# Sequence changes in a nanobody modelled against a bacterial nucleotidyltransferase domain-containing protein

Target, a bacterial nucleotidyltransferase domain-containing protein: MPEIVEKIKTDLKKSLDKIYADKLKRLILFGSYARGDARSDSDMDFLVVLDIKDSELNVYDEISRMNDDVYDLVLEHEVTISVVPISEEKYQYSIMPFIVNARNEGIAA

Starting nanobody (the binder), numbered sequentially along the chain: QVQLVESGGGLVQAEGSLRLSCLVSGDISGPYNMGWYRQAPGKQREFVARIYDGGSTNYADSVRGRFTISKDNSKKTLYLQMGSLQPEDTAVYYCRLFSFGEYWGQGTQVTVSS

Here is the predicted structure of the unmutated complex.
């Protein structure tokens, strides 16, 4: 795993711990960076698995809470970073392809 | 539309203190974070401190223990209390508000003399 990816994982995890504390259940790197076939223009994709009921999780609100830290990391490292907040229920049981791929190929941060 | 106006900058001697203020005008729907950034001459703008929607805070290592970020929602004002100031803290300080869009103030100069 390239050193820059490990630093981003570490720094993002620290920020999310400040935002969510015990509601942060998992931070999972997925997609091309997790598979090891990322190109220079690839997004670094993260699932943010939260202990929030699926019916109460507002994706727009959660992204708004994270955006400051994500944007600063994007600027610092010149890598596009995408974050996807989801409930623990959706992470465990969804059949959406990207979630299935994250469960199978993802790397826990 | 949201506007941010900083104040409180100035010239201060090393080991001194200063409090910056940032007045927020306009309406913001949804959760948002606020923070302070700074830019020294010839350097890139850098993160100083952030206060999250839920009230938790984060600081750059270079200012941790010396600076305190806080907000007063009734006055719609963000604060940065700066203590134990050193010449390397000399910079233009910017207030930032980030939700789905970002907003910046015009900046306030802080100069720390030795």
């Amino acid at each position: 795993m390239p050193e820059i990816v490990e630093k981003i994982k570490t720094d993002l995890k620290k920020s999310l711990d400040k935002i969510y504390a015990d509601k942060l259940k998992r931070l999972i790197l997925f997609g091309s960076y997790a598979r090891g076939d990322a190109r220079s223009d690839s997004d670094m994709d993260f699932l943010v698995v939260l202990d929030i009921k699926d019916s109460e999780l507002n994706v727009y609100d959660e992204i708004s809470r994270m955006n400051d830290d994500v944007y600063d990391l994007v600027l610092e490292h010149e890598v596009t970073i995408s974050v996807v907040p989801i409930s623990e229920e959706k992470y465990q049981y969804s059949i959406m392809p990207f979630i299935v791929n994250a469960r199978n190929e993802g790397i826990a941060a | 539309q949201v506007q941010l106006v900083e104040s409180g900058g100035g010239l201060v001697q090393a080991e001194g203190s200063l409090r910056l203020s940032c007045l927020v005008s306009g309406d913001i729907s949804g959760p948002y974070n606020m923070g302070w950034y700074r830019q020294a001459p010839g350097k890139q703008r850098e993160f100083v401190a952030r206060i999250y929607d839920g009230g938790s805070t984060n600081y750059a290592d270079s200012v941790r223990g010396r600076f305190t970020i806080s907000k007063d929602n009734s006055k719609k004002t963000l604060y940065l209390q700066m203590g134990s100031l050193q010449p390397e803290d000399t910079a233009v300080y910017y207030c930032r508000l980030f939700s789905f869009g970002e907003y910046w103030g015009q900046g306030t100069q802080v100069t720390v003399s030795s």

All structures were predicted, and the effect of each change was inferred from the computed interface rather than measured.

Step 1. Introducing P31H and N58E into the binder greatly decreased its predicted affinity relative to the starting design, which served as the reference. P31 in CDR1 had packed against target D61 and R65, while binder N58 in CDR2 had only grazed target K18. The variant could not be placed reliably, and neither change could be singled out.

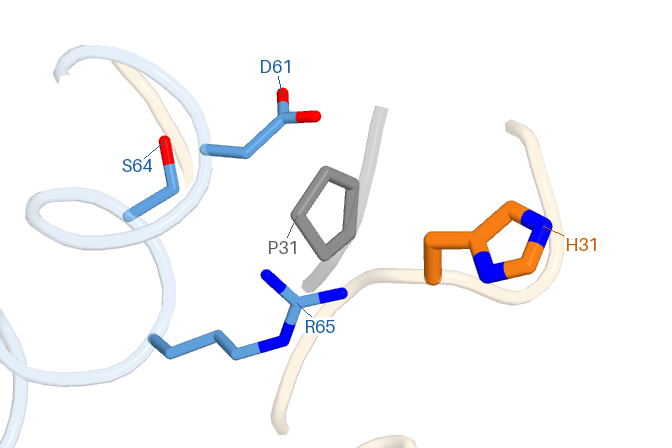
P31H overlaid on the reference pose near target D61, S64 and R65, with the old side chain gray, the new one orange and target residues blue. The close-ups each come from a single predicted structure, whose polar contacts are dashed; the text follows the consensus of the predictions, so the two can differ.

Step 2. The N33S/F98L variant was predicted to bind far less tightly than the reference. N33 in CDR1 had hydrogen-bonded to the backbone of target R65, and F98 in CDR3 had rested against target N67. Both replacements were smaller and may have fallen short of these partners, but no dependable complex emerged to show this.

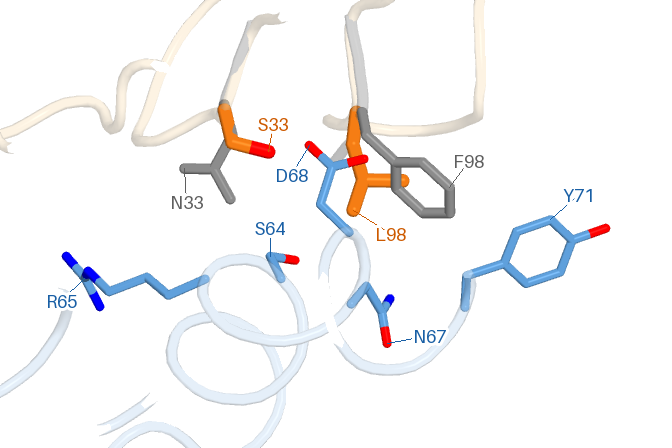
N33S and F98L overlaid on the reference pose near target R65, N67 and D68.

Step 3. With D53S and F98Y introduced, the prediction was much looser binding, with no settled orientation. Serine removed the charge through which D53 in CDR2 had formed a salt bridge with target R65. Tyrosine kept the ring that had met target N67 and added a hydroxyl, so it was chemically the milder change.

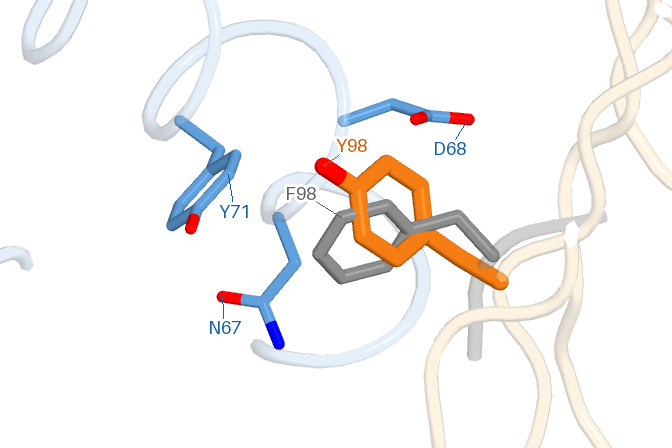
F98Y overlaid on the reference pose near target N67, D68 and Y71.

Step 4. For variant G30S/D53S, computed affinity was far lower than for the reference, and the binder's placement was uncertain. G30 in CDR1 had made no consistent target contact. The recurrence of D53S pointed to the loss of its charge pairing with target R65, although replacing a flexible glycine could also have disturbed CDR1.

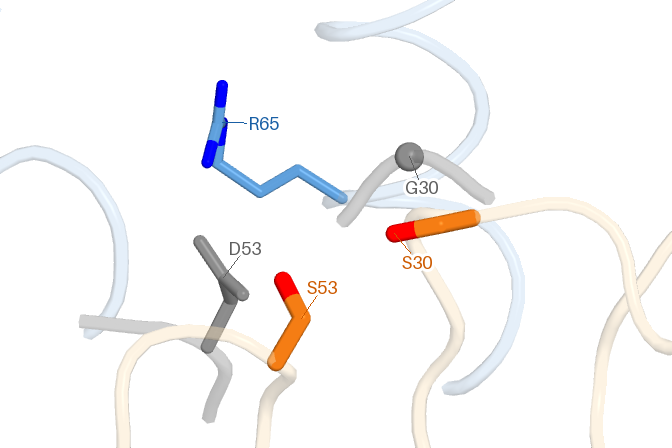
G30S and D53S, shown with target R65.

Step 5. When the binder underwent T57E and F98L, its complex was predicted to form far less readily. T57 in CDR2 had only brushed target K18, and a glutamate near that lysine brought no evident benefit. Leucine again removed the aromatic ring from beside target N67. Without a reliable model, the two effects could not be separated.

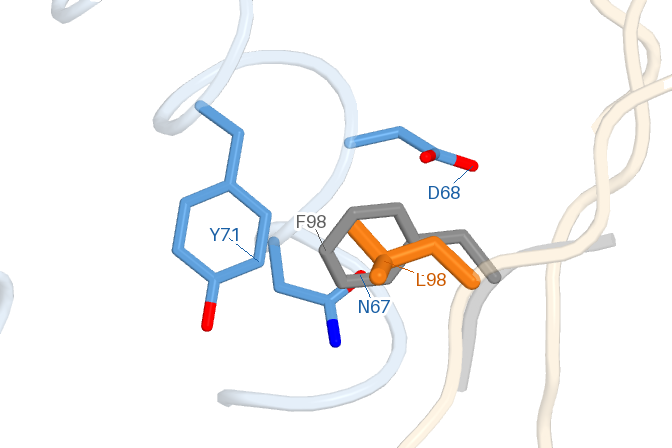
F98L, shown with target N67, D68 and Y71.

Step 6. Introducing R50S and F98S sharply reduced predicted affinity and left the binding mode undefined. R50 in CDR2 had packed against target D68 and formed salt bridges with D68, D69 and D72, an acidic patch on a helix. The small, neutral serines could plausibly replace neither that charge nor the surface F98 had offered to target N67.

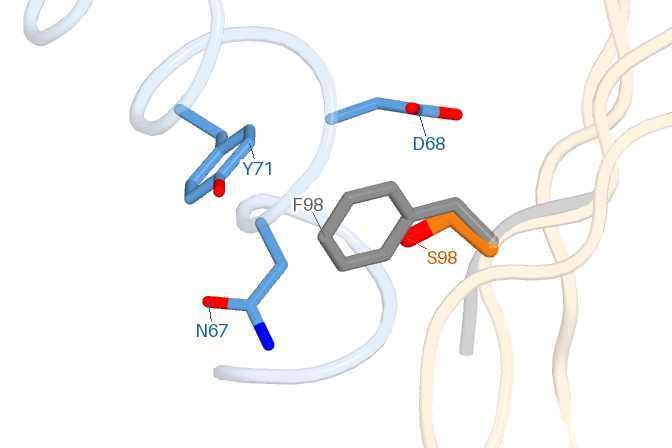
F98S overlaid on the reference pose near target N67, D68 and Y71.

Step 7. The Y52F variant was modelled as binding far less tightly than the reference. Y52 in CDR2 had packed against target I19 and D69 and hydrogen-bonded to D69. Removing only its hydroxyl left no trustworthy complex, suggesting that the target carboxylate needed a hydrogen-bond donor here as well as a ring.

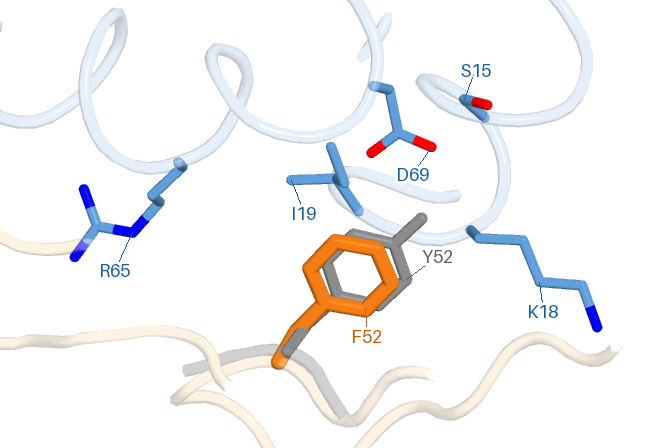
Y52F overlaid on the reference pose near target K18, I19 and D69.

Step 8. With R50F alone, the expected result was much looser binding, and no clear arrangement was found. Phenylalanine retained bulk but could not form salt bridges with target D68, D69 or D72. A nonpolar ring among these carboxylates probably left their charge uncompensated.

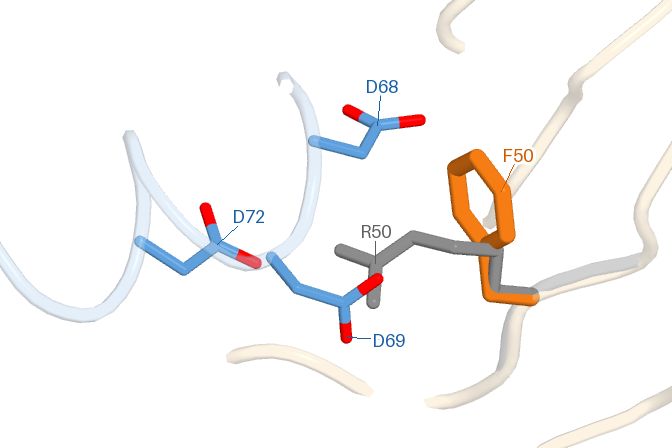
R50F overlaid on the reference pose near target D68, D69 and D72.

Step 9. Variant R50Y/S99A had far lower predicted affinity than the reference and could not be positioned with confidence. S99 in CDR3 had made only marginal contact with target S64. Tyrosine at binder position 50 could donate a hydrogen bond but lacked arginine's charge, which seemed the likelier cause given step 8.

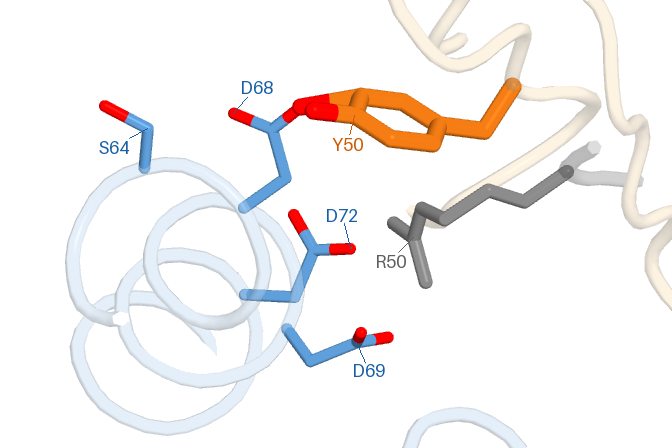
R50Y, shown with target S64, D68, D69 and D72.

Step 10. After P31Y and S56G, the complex was expected to form far less readily, and its geometry was unresolved. S56 in CDR2 had no persistent target contact. As in step 1, a larger aromatic residue replaced the compact proline beside target D61 and R65. Crowding or a loss of loop rigidity was possible, although the new glycine could also have contributed.

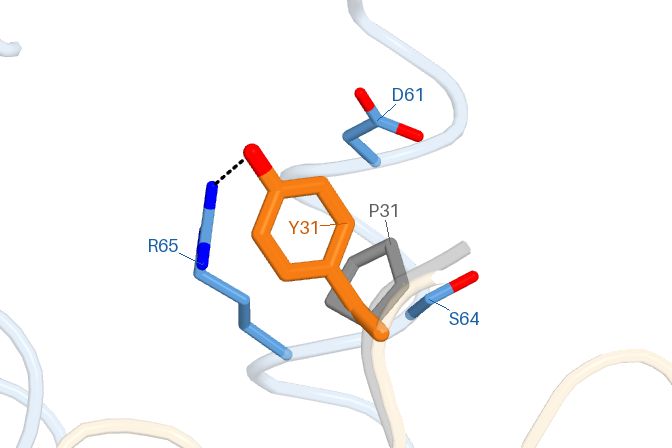
P31Y, shown with target D61, S64 and R65.

Step 11. Introducing F98L and F100Y decreased predicted affinity, though less severely than the preceding changes. Binder L98 kept the contact with target N67 and added D68. Y100 in CDR3 packed against target Y60, as F100 had, and gained a hydrogen bond to D61, while binder N58 now packed against target K18. These added contacts did not explain the decline, and the starting design remained the reference.

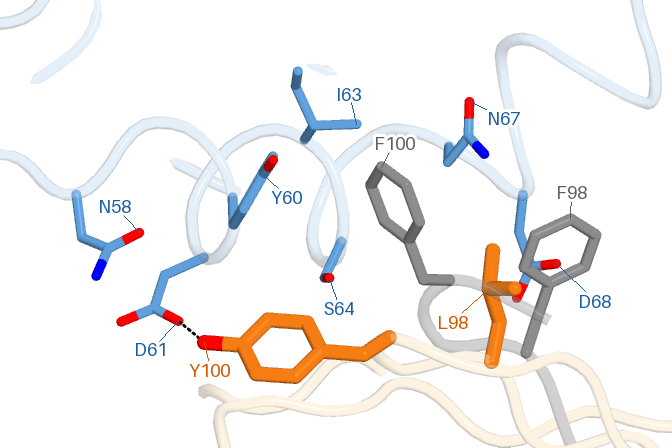
F98L and F100Y, shown with target Y60, D61, N67 and D68.

Step 12. The R50E/S99V variant was predicted to bind far less tightly, with no credible orientation. Glutamate reversed the charge that had faced target D68, D69 and D72, making repulsion a likely explanation. Any effect of the branched valine near target S64 could not be distinguished.

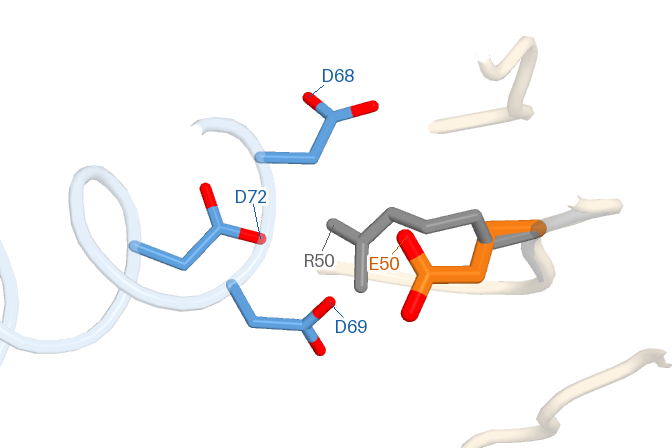
R50E overlaid on the reference pose near target D68, D69 and D72.

Step 13. With F100R introduced, the prediction was tighter binding. Arginine preserved the packing against target Y60, formed a salt bridge with D61 and was accompanied by a backbone hydrogen bond to target S64. Its long side chain apparently substituted for the ring while bringing positive charge to an acidic neighbourhood. This variant became the reference.

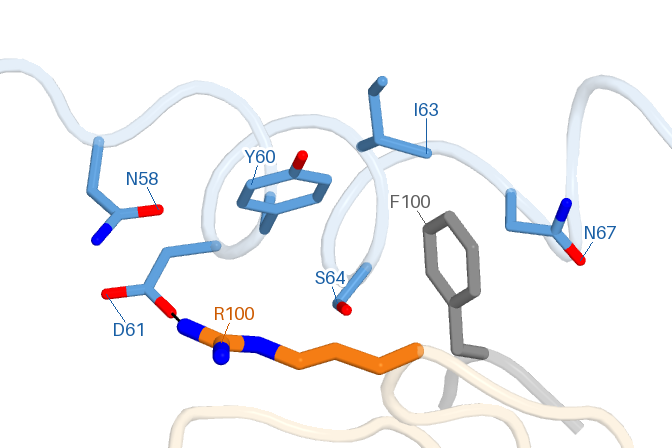
F100R, shown with target Y60, D61 and S64.

Step 14. For variant D53S/N58Q, computed affinity was far lower than for the new reference, and no convincing complex was obtained. Binder N58 had scarcely reached target K18, whereas D53 had formed a salt bridge with target R65. D53S had now accompanied a large loss with each of three different partner changes, which implicated it without isolating it.

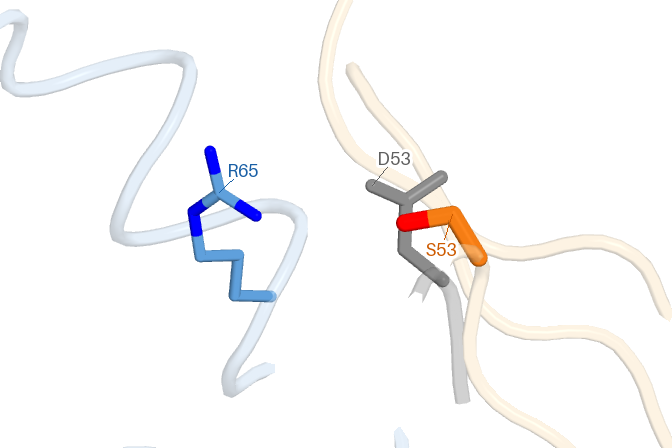
D53S overlaid on the reference pose near target R65.

Step 15. When the binder underwent T57V and F98Y, its complex was predicted to form more readily, and both changes joined F100R in the reference. F98 had packed against target S64 and N67, and Y98 extended this to I63. V57 made no stable target contact, losing the backbone hydrogen bond between T57 and target K18. Also lost were the packing of binder Y37 against target D72, that of binder Y52 against target I19, and a hydrogen bond from binder R50 to the target D68 backbone. Broader packing by Y98 may have outweighed these losses, but neither change was tested alone.

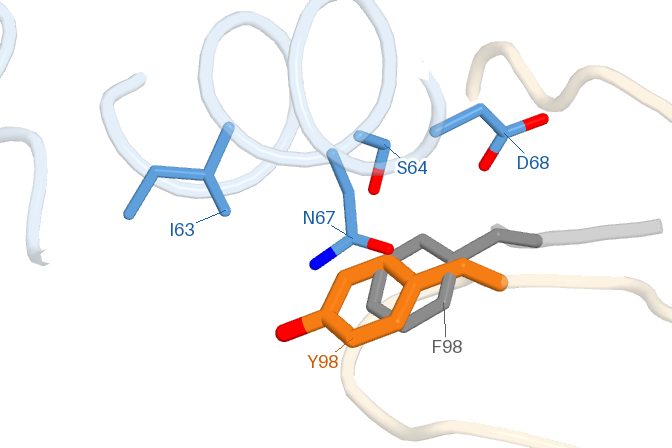
F98Y, shown with target I63, S64, N67 and D68.

Step 16. Introducing Y98L greatly decreased predicted affinity and left the binder without a well-defined placement. Y98 had lain across target I63, S64 and N67. This single change, consistent with every earlier variant carrying L98, suggested that a flat aromatic ring covered this stretch of helix better than a shorter, branched side chain.

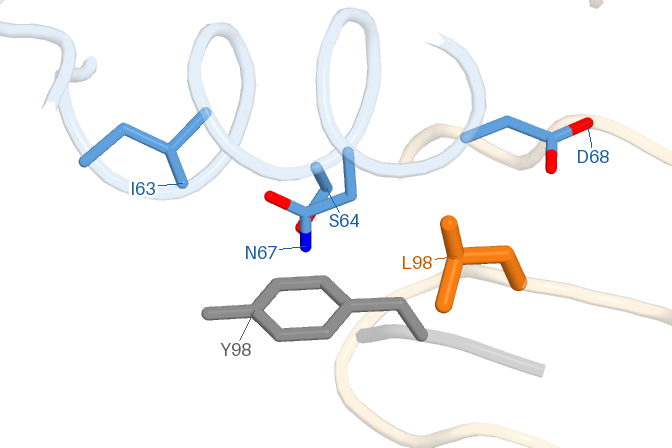
Y98L, shown with target I63, S64, N67 and D68.

Step 17. The D53Y variant was modelled as binding far less tightly than the reference, with an uncertain orientation. By now binder D53 touched target R65 only lightly, so its contacts did not account for so large a loss. Tyrosine's bulk may have contributed, but it shared with serine the absence of a negative charge near R65.

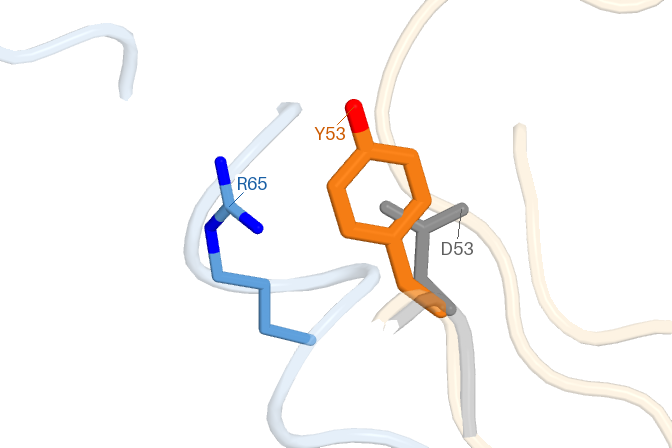
D53Y overlaid on the reference pose near target R65.

Step 18. With P31I and R100Y introduced, the prediction was much looser binding, and the complex could not be modelled reliably. Binder P31 had packed against target D61 and R65. R100 had retained only its packing against target Y60 in this reference. The variant gave up both proline's rigidity and arginine's charge, and either could have mattered.

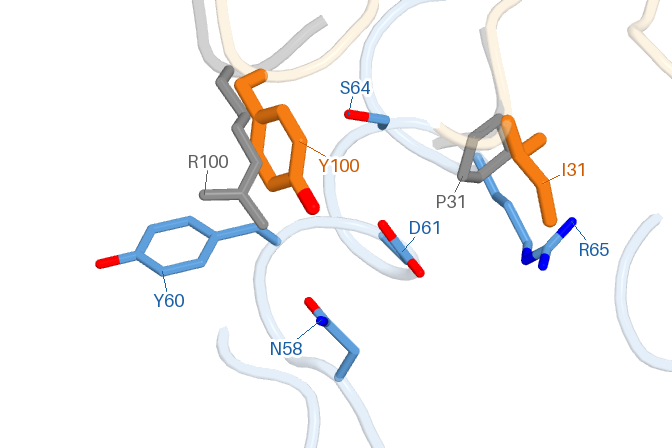
P31I and R100Y overlaid on the reference pose near target Y60, D61 and R65.

The best design came from step 15 and carried T57V, F98Y and F100R. Its predicted binding was far better than that of the starting design, although confidence in the modelled interface was only moderate.

Final sequence: QVQLVESGGGLVQAEGSLRLSCLVSGDISGPYNMGWYRQAPGKQREFVARIYDGGSVNYADSVRGRFTISKDNSKKTLYLQMGSLQPEDTAVYYCRLYSRGEYWGQGTQVTVSS

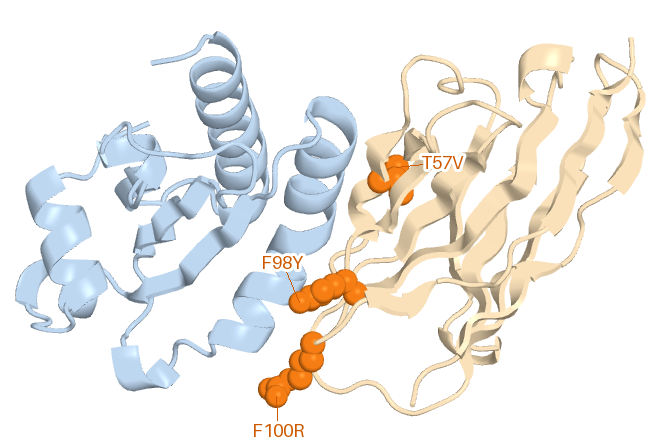
The final complex, with the target pale blue, the binder pale orange and the side chains that differ from the start as orange spheres.

Overall, the predictions favored a binder that met the target's acidic helical face, from Y60 to L75, with positive charges, hydrogen-bond donors and aromatic rings. In CDR2, they favored arginine at position 50 against target D68, D69 and D72, tyrosine with its hydroxyl at 52 for D69, and aspartate at 53 near R65. In CDR3, they favored an aromatic residue at 98 across target I63, S64 and N67, and arginine at 100 against Y60, although its salt bridge to D61 did not persist. In CDR1, they supported keeping P31 and N33 beside target R65, though neither was changed alone.

Several unvaried binder residues also carried the final interface. R96 formed a salt bridge with target D68, hydrogen-bonded to N67 and packed against Y71. In the framework, Y37 hydrogen-bonded to target D72 and packed against Y71 and L75, F47 met D72, W104 met Y71, and Q44 hydrogen-bonded to the L75 backbone.

The predictions weighed against neutral or acidic residues at binder position 50, removal of the hydroxyl at 52, loss of the aspartate at 53, and leucine or serine at 98. Less conclusively, they also disfavored larger residues in place of P31.